Nanobody swaps against a PadR family transcriptional regulator

The starting design is a nanobody (VHH) modelled against a largely helical surface of a PadR family transcriptional regulator from a Chloroflexota bacterium. Every structure here is a computed prediction, and every outcome is calculated from its interface rather than measured.

Target sequence: MIYHLVIYGEKMKNSGRPLSEQTYFILLSLQSASKHGYAIVRDVQSLSKGRVTLSVSTLYTTLKRLLDDGWIRLLDEVSEGPGKPRKVYEITNKGGNILIAEIQRLDTLVSAARLRGVEGLA

Starting design: QVQLQESGGGLVQPGGSLRLSCIASGRTLGLFVTGWFRQVPGKERTFVSGILWAGGNTYYVNSVKGRFTISRDRAKNTVYLQMNSLKPEDTAVYYCAAINIFTKKEYWGQGTQVTVSS

The predicted pose of the binder on its target:
């Protein structure tokens, strides 16, 4: 019981800015595993139920911004096999904290709606 | 579902060290706070250390700060507790826990005994 208050109390102080849905789903995709760009696009499409479809140019523009902000990083991946070298992306601790803050913000919005009697929400 | 399996407990002399491991299976821990609790017979389970999986933020009860270090390995879905400068009062059963930050659902391991005595 008391450990819940200590852990969650510190997290509840963070006020996060809303993420675009593109950024949100990219970070959500990377939170479980590092992966290359194609895998990110597929995972984002699946997680969003098809609502977010990233063009190649939009993906890499967004990834560049996330790299520059320090929310993700490149893993050093050496490919000696046939084909092209693959850039593999990994969420950083900073990016992870941004993602968790956004999830907590969204949870607050849903909780507020439930308190106003929006029936059927779990 | 998340299943947690602890290992690394044992008997050690005061001043010694142990490293506890907790391997999670069933799903990734990305939306969890994970960590360690301990229990002395006849007393309530108490918080020792925790790590926010996604951000890597760490938390410790004051009595273990500077002696214990929590860490995790994303690829192995594993959380560790390095326990240095062990004292007799650290003797307890240590439990691994994972708590979903959304649902607040708790998952617990079976515990591993740590005994610090001369």
């Amino acid at each position: 019981m008391i450990y819940h208050l200590v852990i969650y109390g510190e997290k509840m102080k963070n006020s996060g800015r809303p993420l675009s849905e593109q950024t949100y789903f990219i970070l959500l995709s990377l939170q479980s595993a590092s992966k290359h760009g194609y895998a990110i696009v597929r995972d984002v499409q699946s997680l969003s139920k098809g609502r977010v479809t990233l063009s190649v140019s939009t993906l890499y523009t967004t990834l560049k911004r996330l790299l520059d902000d320090g929310w993700i990083r490149l893993l050093d991946e050496v490919s000696e096999g046939p084909g092209k070298p693959r850039k593999v992306y990994e969420i950083t601790n900073k990016g992870g904290n941004i993602l968790i803050a956004e999830i907590q913000r969204l949870d607050t919005l849903v909780s507020a709606a439930r308190l106003r009697g929006v029936e059927g929400l779990a | 579902q998340v299943q947690l399996q602890e290992s690394g407990g044992g008997l050690v002399q005061p001043g010694g060290s142990l490293r506890l491991s907790c391997i999670a299976s069933g799903r990734t821990l990305g939306l969890f706070v994970t960590g360690w609790f301990r229990q002395v017979p006849g007393k309530e389970r108490t918080f020792v250390s925790g790590i926010l999986w996604a951000g890597g933020n760490t938390y410790y009860v004051n009595s273990v700060k500077g002696r214990f270090t929590i860490s995790r390995d994303r690829a192995k879905n594993t959380v560790y507790l390095q326990m240095n400068s062990l004292k007799p009062e650290d003797t307890a059963v240590y439990y691994c826990a994972a708590i979903n930050i959304f649902t607040k659902k708790e998952y617990w391991g079976q515990g591993t005994q740590v005994t610090v005595s001369s």

Numbering runs sequentially along each chain, with no antibody scheme, and residues belong to the nanobody unless marked as the target's. In CDR1, T28 rests against target S32 and V33 against target I7. In CDR2, L52 meets target I100, A54 covers target G96 and I100, Y59 lies against target E10, and N57 hydrogen-bonds to target N97. Framework R72 hydrogen-bonds to target N93. In CDR3, I99, I101 and F102 meet target Y3, I100 and D107, respectively.

Each variant is made from, and compared with, the reference: the best design so far, initially the starting one.

1. Problem: What do the CDR2 swaps L52M and G55F do? Solution: Predicted binding is far weaker, and neither is kept. In the reference, L52 meets target I100, while G55 grazes target N93, G96 and N97. The variant cannot be placed reliably. A ring replacing glycine may crowd the target helix, but the methionine could also be responsible.

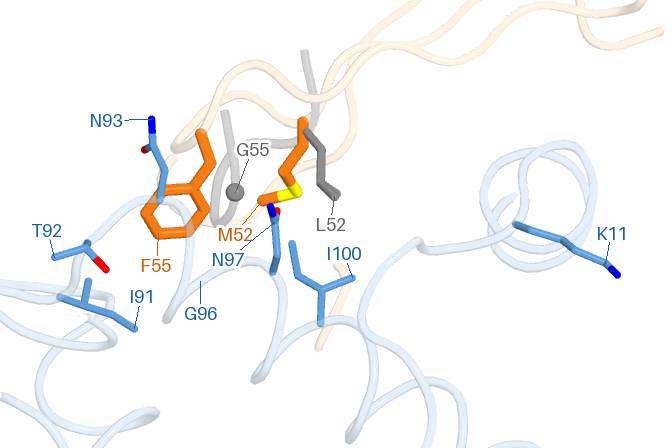
G55F and L52M near target N93, G96, N97 and I100, with old side chains gray, new ones orange and target residues blue. The close-ups each come from a single predicted structure, whose polar contacts are dashed; some don't hold up in repeat predictions, and the text doesn't count them.

2. Problem: How do A54L in CDR2 and N100H in CDR3 fare? Solution: Predicted affinity is higher, and this variant becomes the reference. Leucine keeps alanine's contacts with target G96 and I100 and also reaches target Q31. The pose shifts, and F102 gains target Q104. Position 100 makes no lasting contact before or after, so fuller nonpolar packing at 54 is a plausible explanation, though the swaps are not separated.

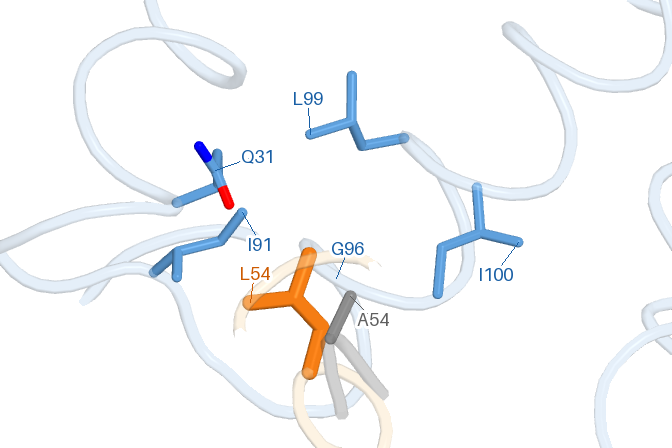
A54L among target Q31, I91, G96, L99 and I100.

3. Problem: What follows from L52I, L54A and G55S, all in CDR2? Solution: The variant has much lower predicted affinity, so the reference stands. There, L52 meets target M12 and I100, L54 spans target Q31, G96 and I100, and G55 skims target N93 and N97. With no dependable pose for the variant, contacts cannot show which swap matters.

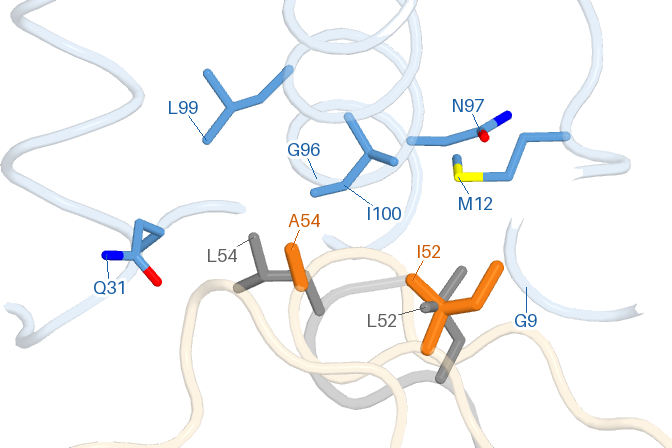
L54A and L52I beside target M12, Q31, G96 and I100.

4. Problem: What happens with T34V, W53F and I99V, one swap in each CDR? Solution: Predicted binding is about the same, and the swaps are not adopted. V34 brushes target L5, where threonine has no steady partner. V99 keeps isoleucine's contact with target I2 and adds target L5 and V6. Neither ring at 53 engages the target consistently. The extra nonpolar contacts bring no evident net gain.

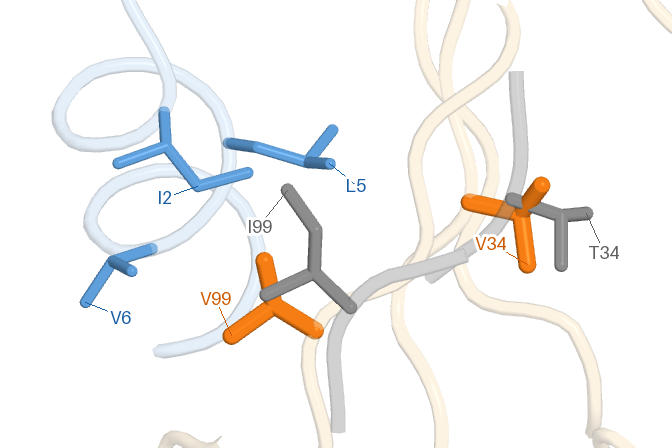
I99V and T34V with target I2, L5 and V6.

5. Problem: What if W53F and I99V come with the CDR3 swap F102L? Solution: Predicted binding is stronger, and all three enter the reference. L102 stays against target I103 but trades target Q104 for D107. I101 gains target I103 as L31 loses it. V99 still meets target I2, and F53 has no steady contact. Comparison with variant 4 suggests that leucine fits this helix better than a broad ring does, although the absence of T34V leaves that unproven.

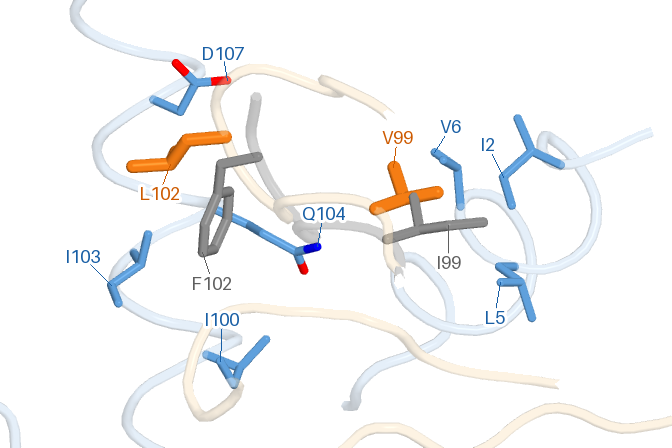
F102L and I99V with target I2, I103, Q104 and D107.

6. Problem: How does CDR2 respond to G55L and Y59D? Solution: Predicted affinity is far lower, and both are dropped. L55 presses against target N93, G96, N97 and I100. D59 replaces tyrosine's faint contact with target G9 by hydrogen-bonding to target H4 and meeting target Y8. However, the pose shifts, L54 loses target I91, and the hydrogen bonds from N57 and R72 to target N97 and N93 disappear. The new contacts seem to displace more valuable ones.

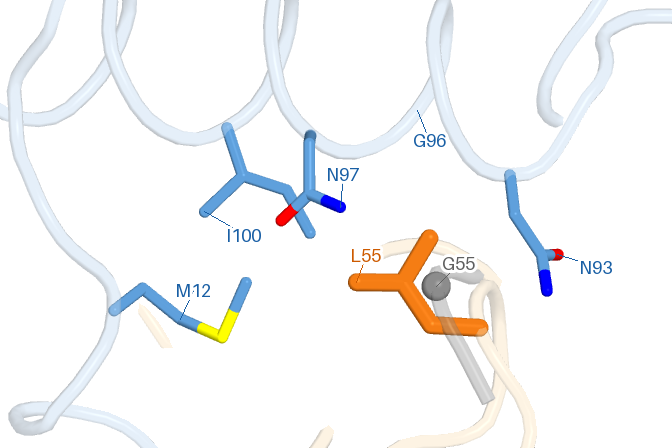
G55L beside target N93, G96, N97 and I100.

7. Problem: What do the polar CDR2 swaps G55N and N57D bring? Solution: Predicted binding is weaker, leaving the reference in place. N55 makes a backbone hydrogen bond with target N93, bonds to target N97 and meets target I100. But D57, lacking asparagine's side-chain donor, loses the bond to target N97, and framework R74 loses its bond to the backbone of target I91. The new bonds apparently do not repay those losses.

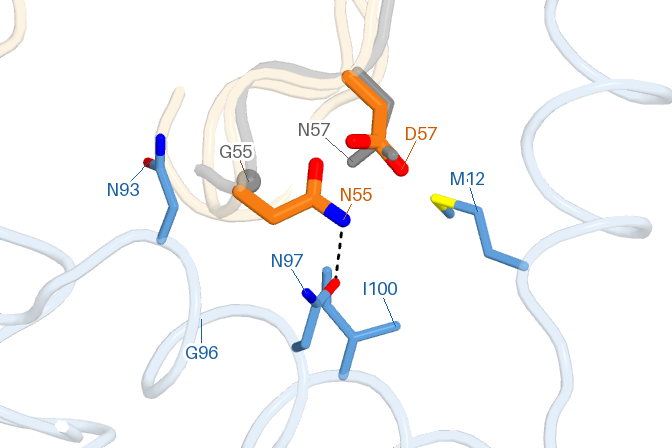
G55N and N57D near target M12, N93, N97 and I100.

8. Problem: What is the effect of L54A and G55S with L52 left alone? Solution: Much weaker binding is predicted, and the pair is discarded. A54 retains target G96 and I100 but no longer reaches target Q31 or I91. S55 settles against target N97, and K104 gains target Y3. The shortened side chain at 54 is a likely cost, though serine may contribute.

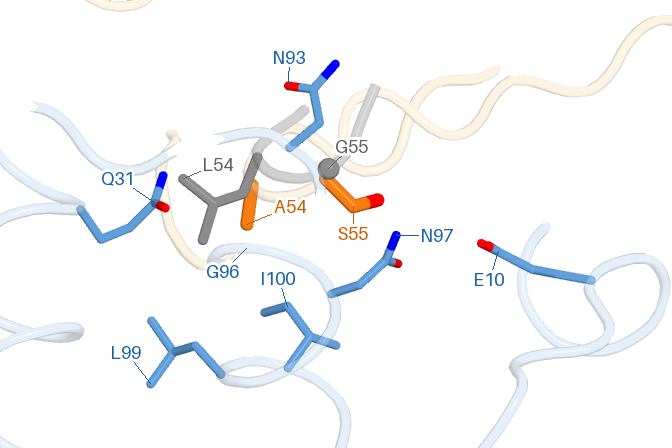
L54A and G55S with target Q31, G96, N97 and I100.

9. Problem: How do T28V and T34Y in CDR1 combine with L102I in CDR3? Solution: They give far lower predicted affinity and are not kept. V28 loses threonine's light contact with target Q31 and S32, and Y34 only grazes target L5. I102 adds target Q104 to target I103 and D107. Elsewhere, L31 trades target Q31 for I103, L54 loses target I91, and I101 loses target I103. This scattered repacking singles out no one swap.

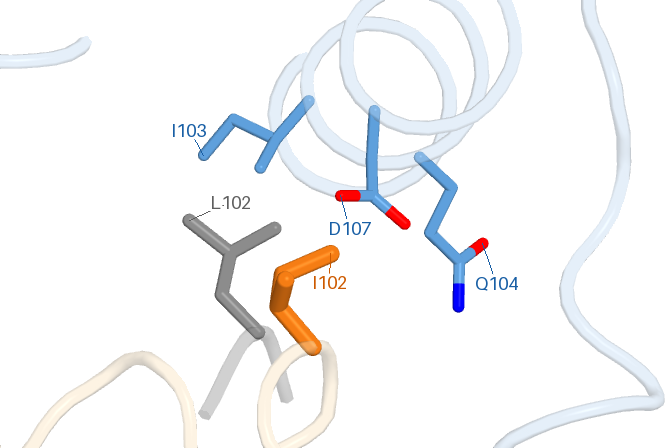
L102I against target I103, Q104 and D107.

10. Problem: What comes of L52F and Y59F in CDR2 with I101K in CDR3? Solution: Predicted binding is much weaker, so the reference holds. Beforehand, L52 and I101 share target I100, I101 also meets target I103, and Y59 skims target G9. The variant's placement is too uncertain to read. A charged lysine would plausibly sit poorly against those target isoleucines, but the aromatic swaps cannot be ruled out.

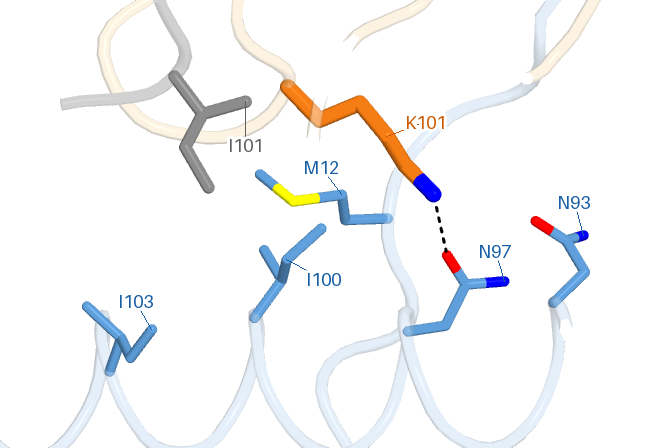
I101K near target N97, I100 and I103.

11. Problem: How does G55L behave when its CDR2 partner is Y59M? Solution: Predicted affinity is far lower, and neither swap is retained. L55 again covers target N93, G96, N97 and I100, while M59 reaches target L5 and Y8. As in variant 6, L54 loses target I91, and N57 and R72 lose their hydrogen bonds. The same losses with very different residues at 59 point toward crowding by L55.

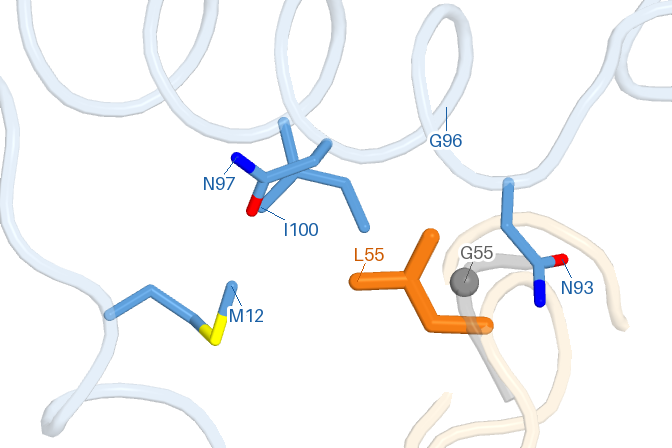
G55L among target M12, N93, G96, N97 and I100.

12. Problem: What do the charge swaps L31D in CDR1 and E106R in CDR3 do? Solution: The variant is predicted to bind far more weakly and is set aside. In the reference, L31 rests on target Q31 and E106 brushes target I2. No trustworthy pose emerges afterward. Burying an aspartate or reversing the charge at 106 could each be costly, but contacts cannot decide between them.

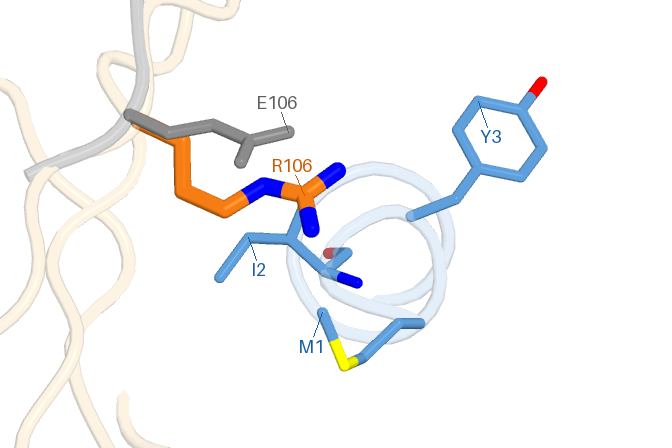
E106R, with the variant overlaid on the reference pose, near target M1, I2 and Y3.

13. Problem: Where do L52N in CDR2 and V99I in CDR3 lead? Solution: Predicted affinity is lower, and the reference is unchanged. N52 gives up leucine's contact with target I100 for a glancing one with target N97. I99, although larger than valine, loses target I2. Both positions shed nonpolar packing, so either could explain the decline.

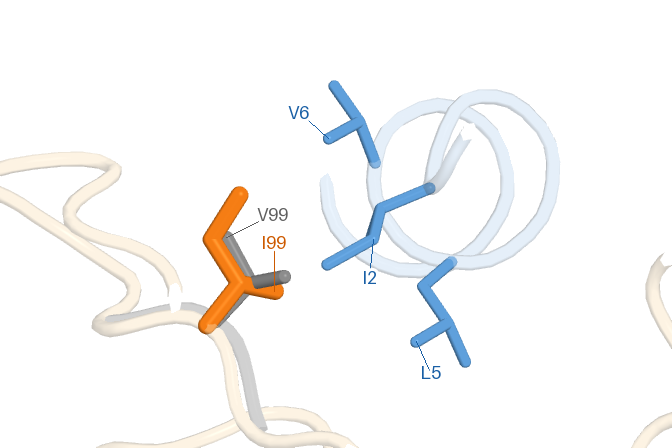
V99I beside target I2, L5 and V6.

14. Problem: What results from T34V in CDR1 and K105E in CDR3? Solution: Predicted affinity is essentially unchanged, and the reference stays. V34 again brushes target L5, while neither charge at 105 finds a steady partner. L31, N57 and V99 gain target I103, M12 and L5, respectively. As in variant 4, added contacts yield no clear benefit.

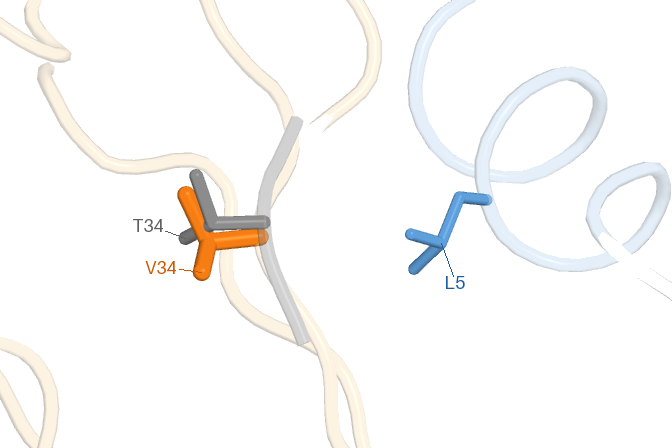
T34V next to target L5.

15. Problem: How does CDR1 take L31M and V33L? Solution: Weaker binding is predicted, so both are left behind. M31 meets target I103 in place of target Q31. L33 reaches target L5 and G9, where the reference's valine has no lasting contact. L102 gains target Q104, but I101 loses target I103. The longer CDR1 side chains may disturb how CDR3 sits.

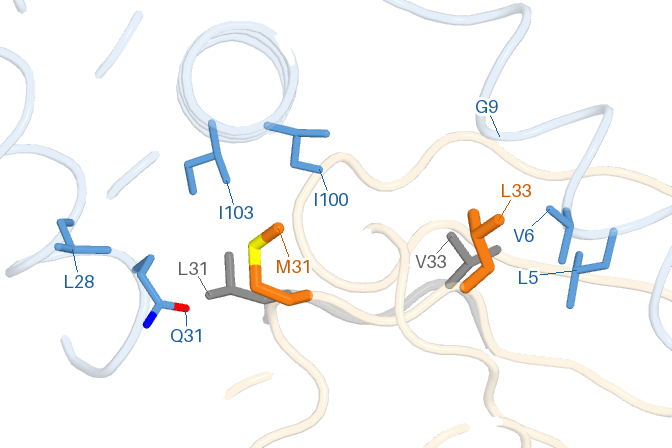
V33L and L31M with target L5, G9, Q31 and I103.

16. Problem: What if L54A and L102F restore the starting residues at these CDR2 and CDR3 positions? Solution: Predicted binding is far weaker, and the leucines stay. A54 loses target Q31 and I91, F102 trades target D107 for Q104, and R74 loses its bond to the backbone of target I91. This fits the earlier results at both positions without showing each one's share.

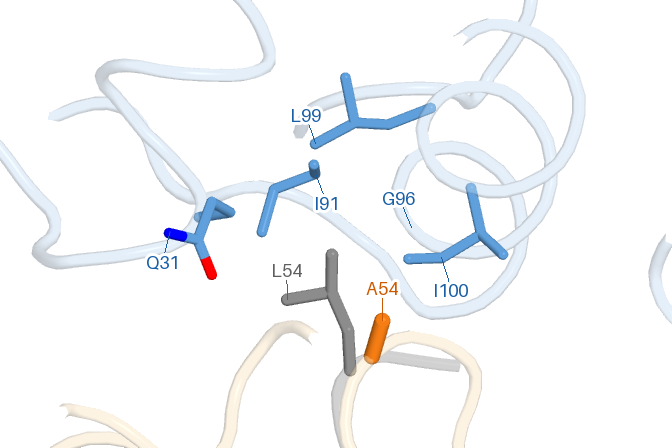
L54A among target Q31, I91, G96, L99 and I100.

17. Problem: What does T28S in CDR1 do alongside L52W and G55F in CDR2? Solution: Predicted affinity is lower, and none is adopted. S28 settles against target S32. W52 keeps target I100, adds target Y8, G9 and M12, and hydrogen-bonds to the backbone of target Y8. F55 spreads across target M12, N93, G96, N97 and I100. Yet N57 loses its bond to target N97, again suggesting that bulk at 55 competes with it.

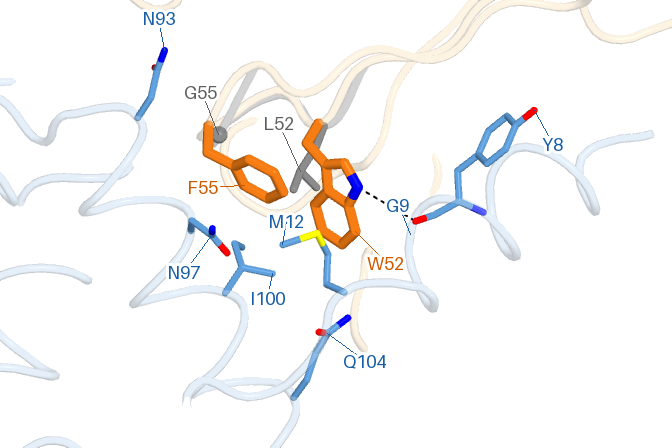
L52W and G55F near target Y8, M12, N93, N97 and I100.

The best design overall is variant 5, carrying W53F, A54L, I99V, N100H and F102L. Its predicted binding is far stronger than the starting design's, and its interface is modelled with confidence.

Final design: QVQLQESGGGLVQPGGSLRLSCIASGRTLGLFVTGWFRQVPGKERTFVSGILFLGGNTYYVNSVKGRFTISRDRAKNTVYLQMNSLKPEDTAVYYCAAVHILTKKEYWGQGTQVTVSS

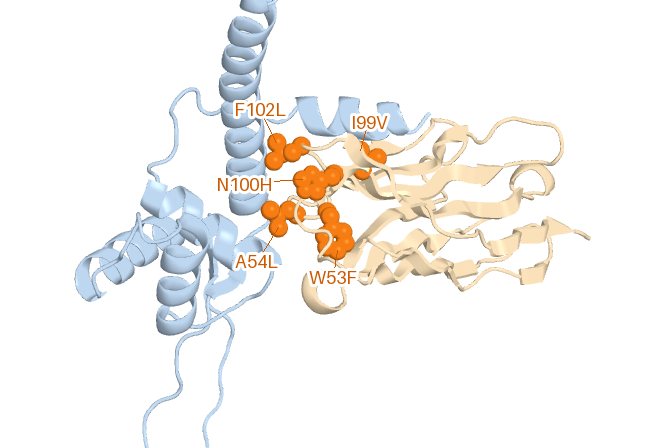
The whole final complex, with the target pale blue, the nanobody pale orange and side chains that differ from the start as orange spheres.

The predictions favor medium-sized aliphatic side chains along the target helix bearing G96, I100 and I103. L52 and I101 share target I100, I101 and L102 share target I103, and L54 extends from target G96 and I100 to target Q31 and I91. L31 also meets target Q31. A second nonpolar patch forms around target I2, held by V99 and the framework aromatics F37 and W108.

They also favor keeping the polar links beside that packing: N57 to target N97, R72 to target N93, and R74, which forms a salt bridge with target E90 and a hydrogen bond to the backbone of target I91. Glycine at 55 appears to leave room for this arrangement, and every variant replacing it has weaker predicted binding.

Because the swaps come in groups, the cautions are inferences. The predictions argue against alanine at 54, a side chain at 55, replacing L52, and charges at 31, 57 or 101. They favor preserving the aliphatic packing and its neighboring hydrogen bonds over adding contacts that displace them.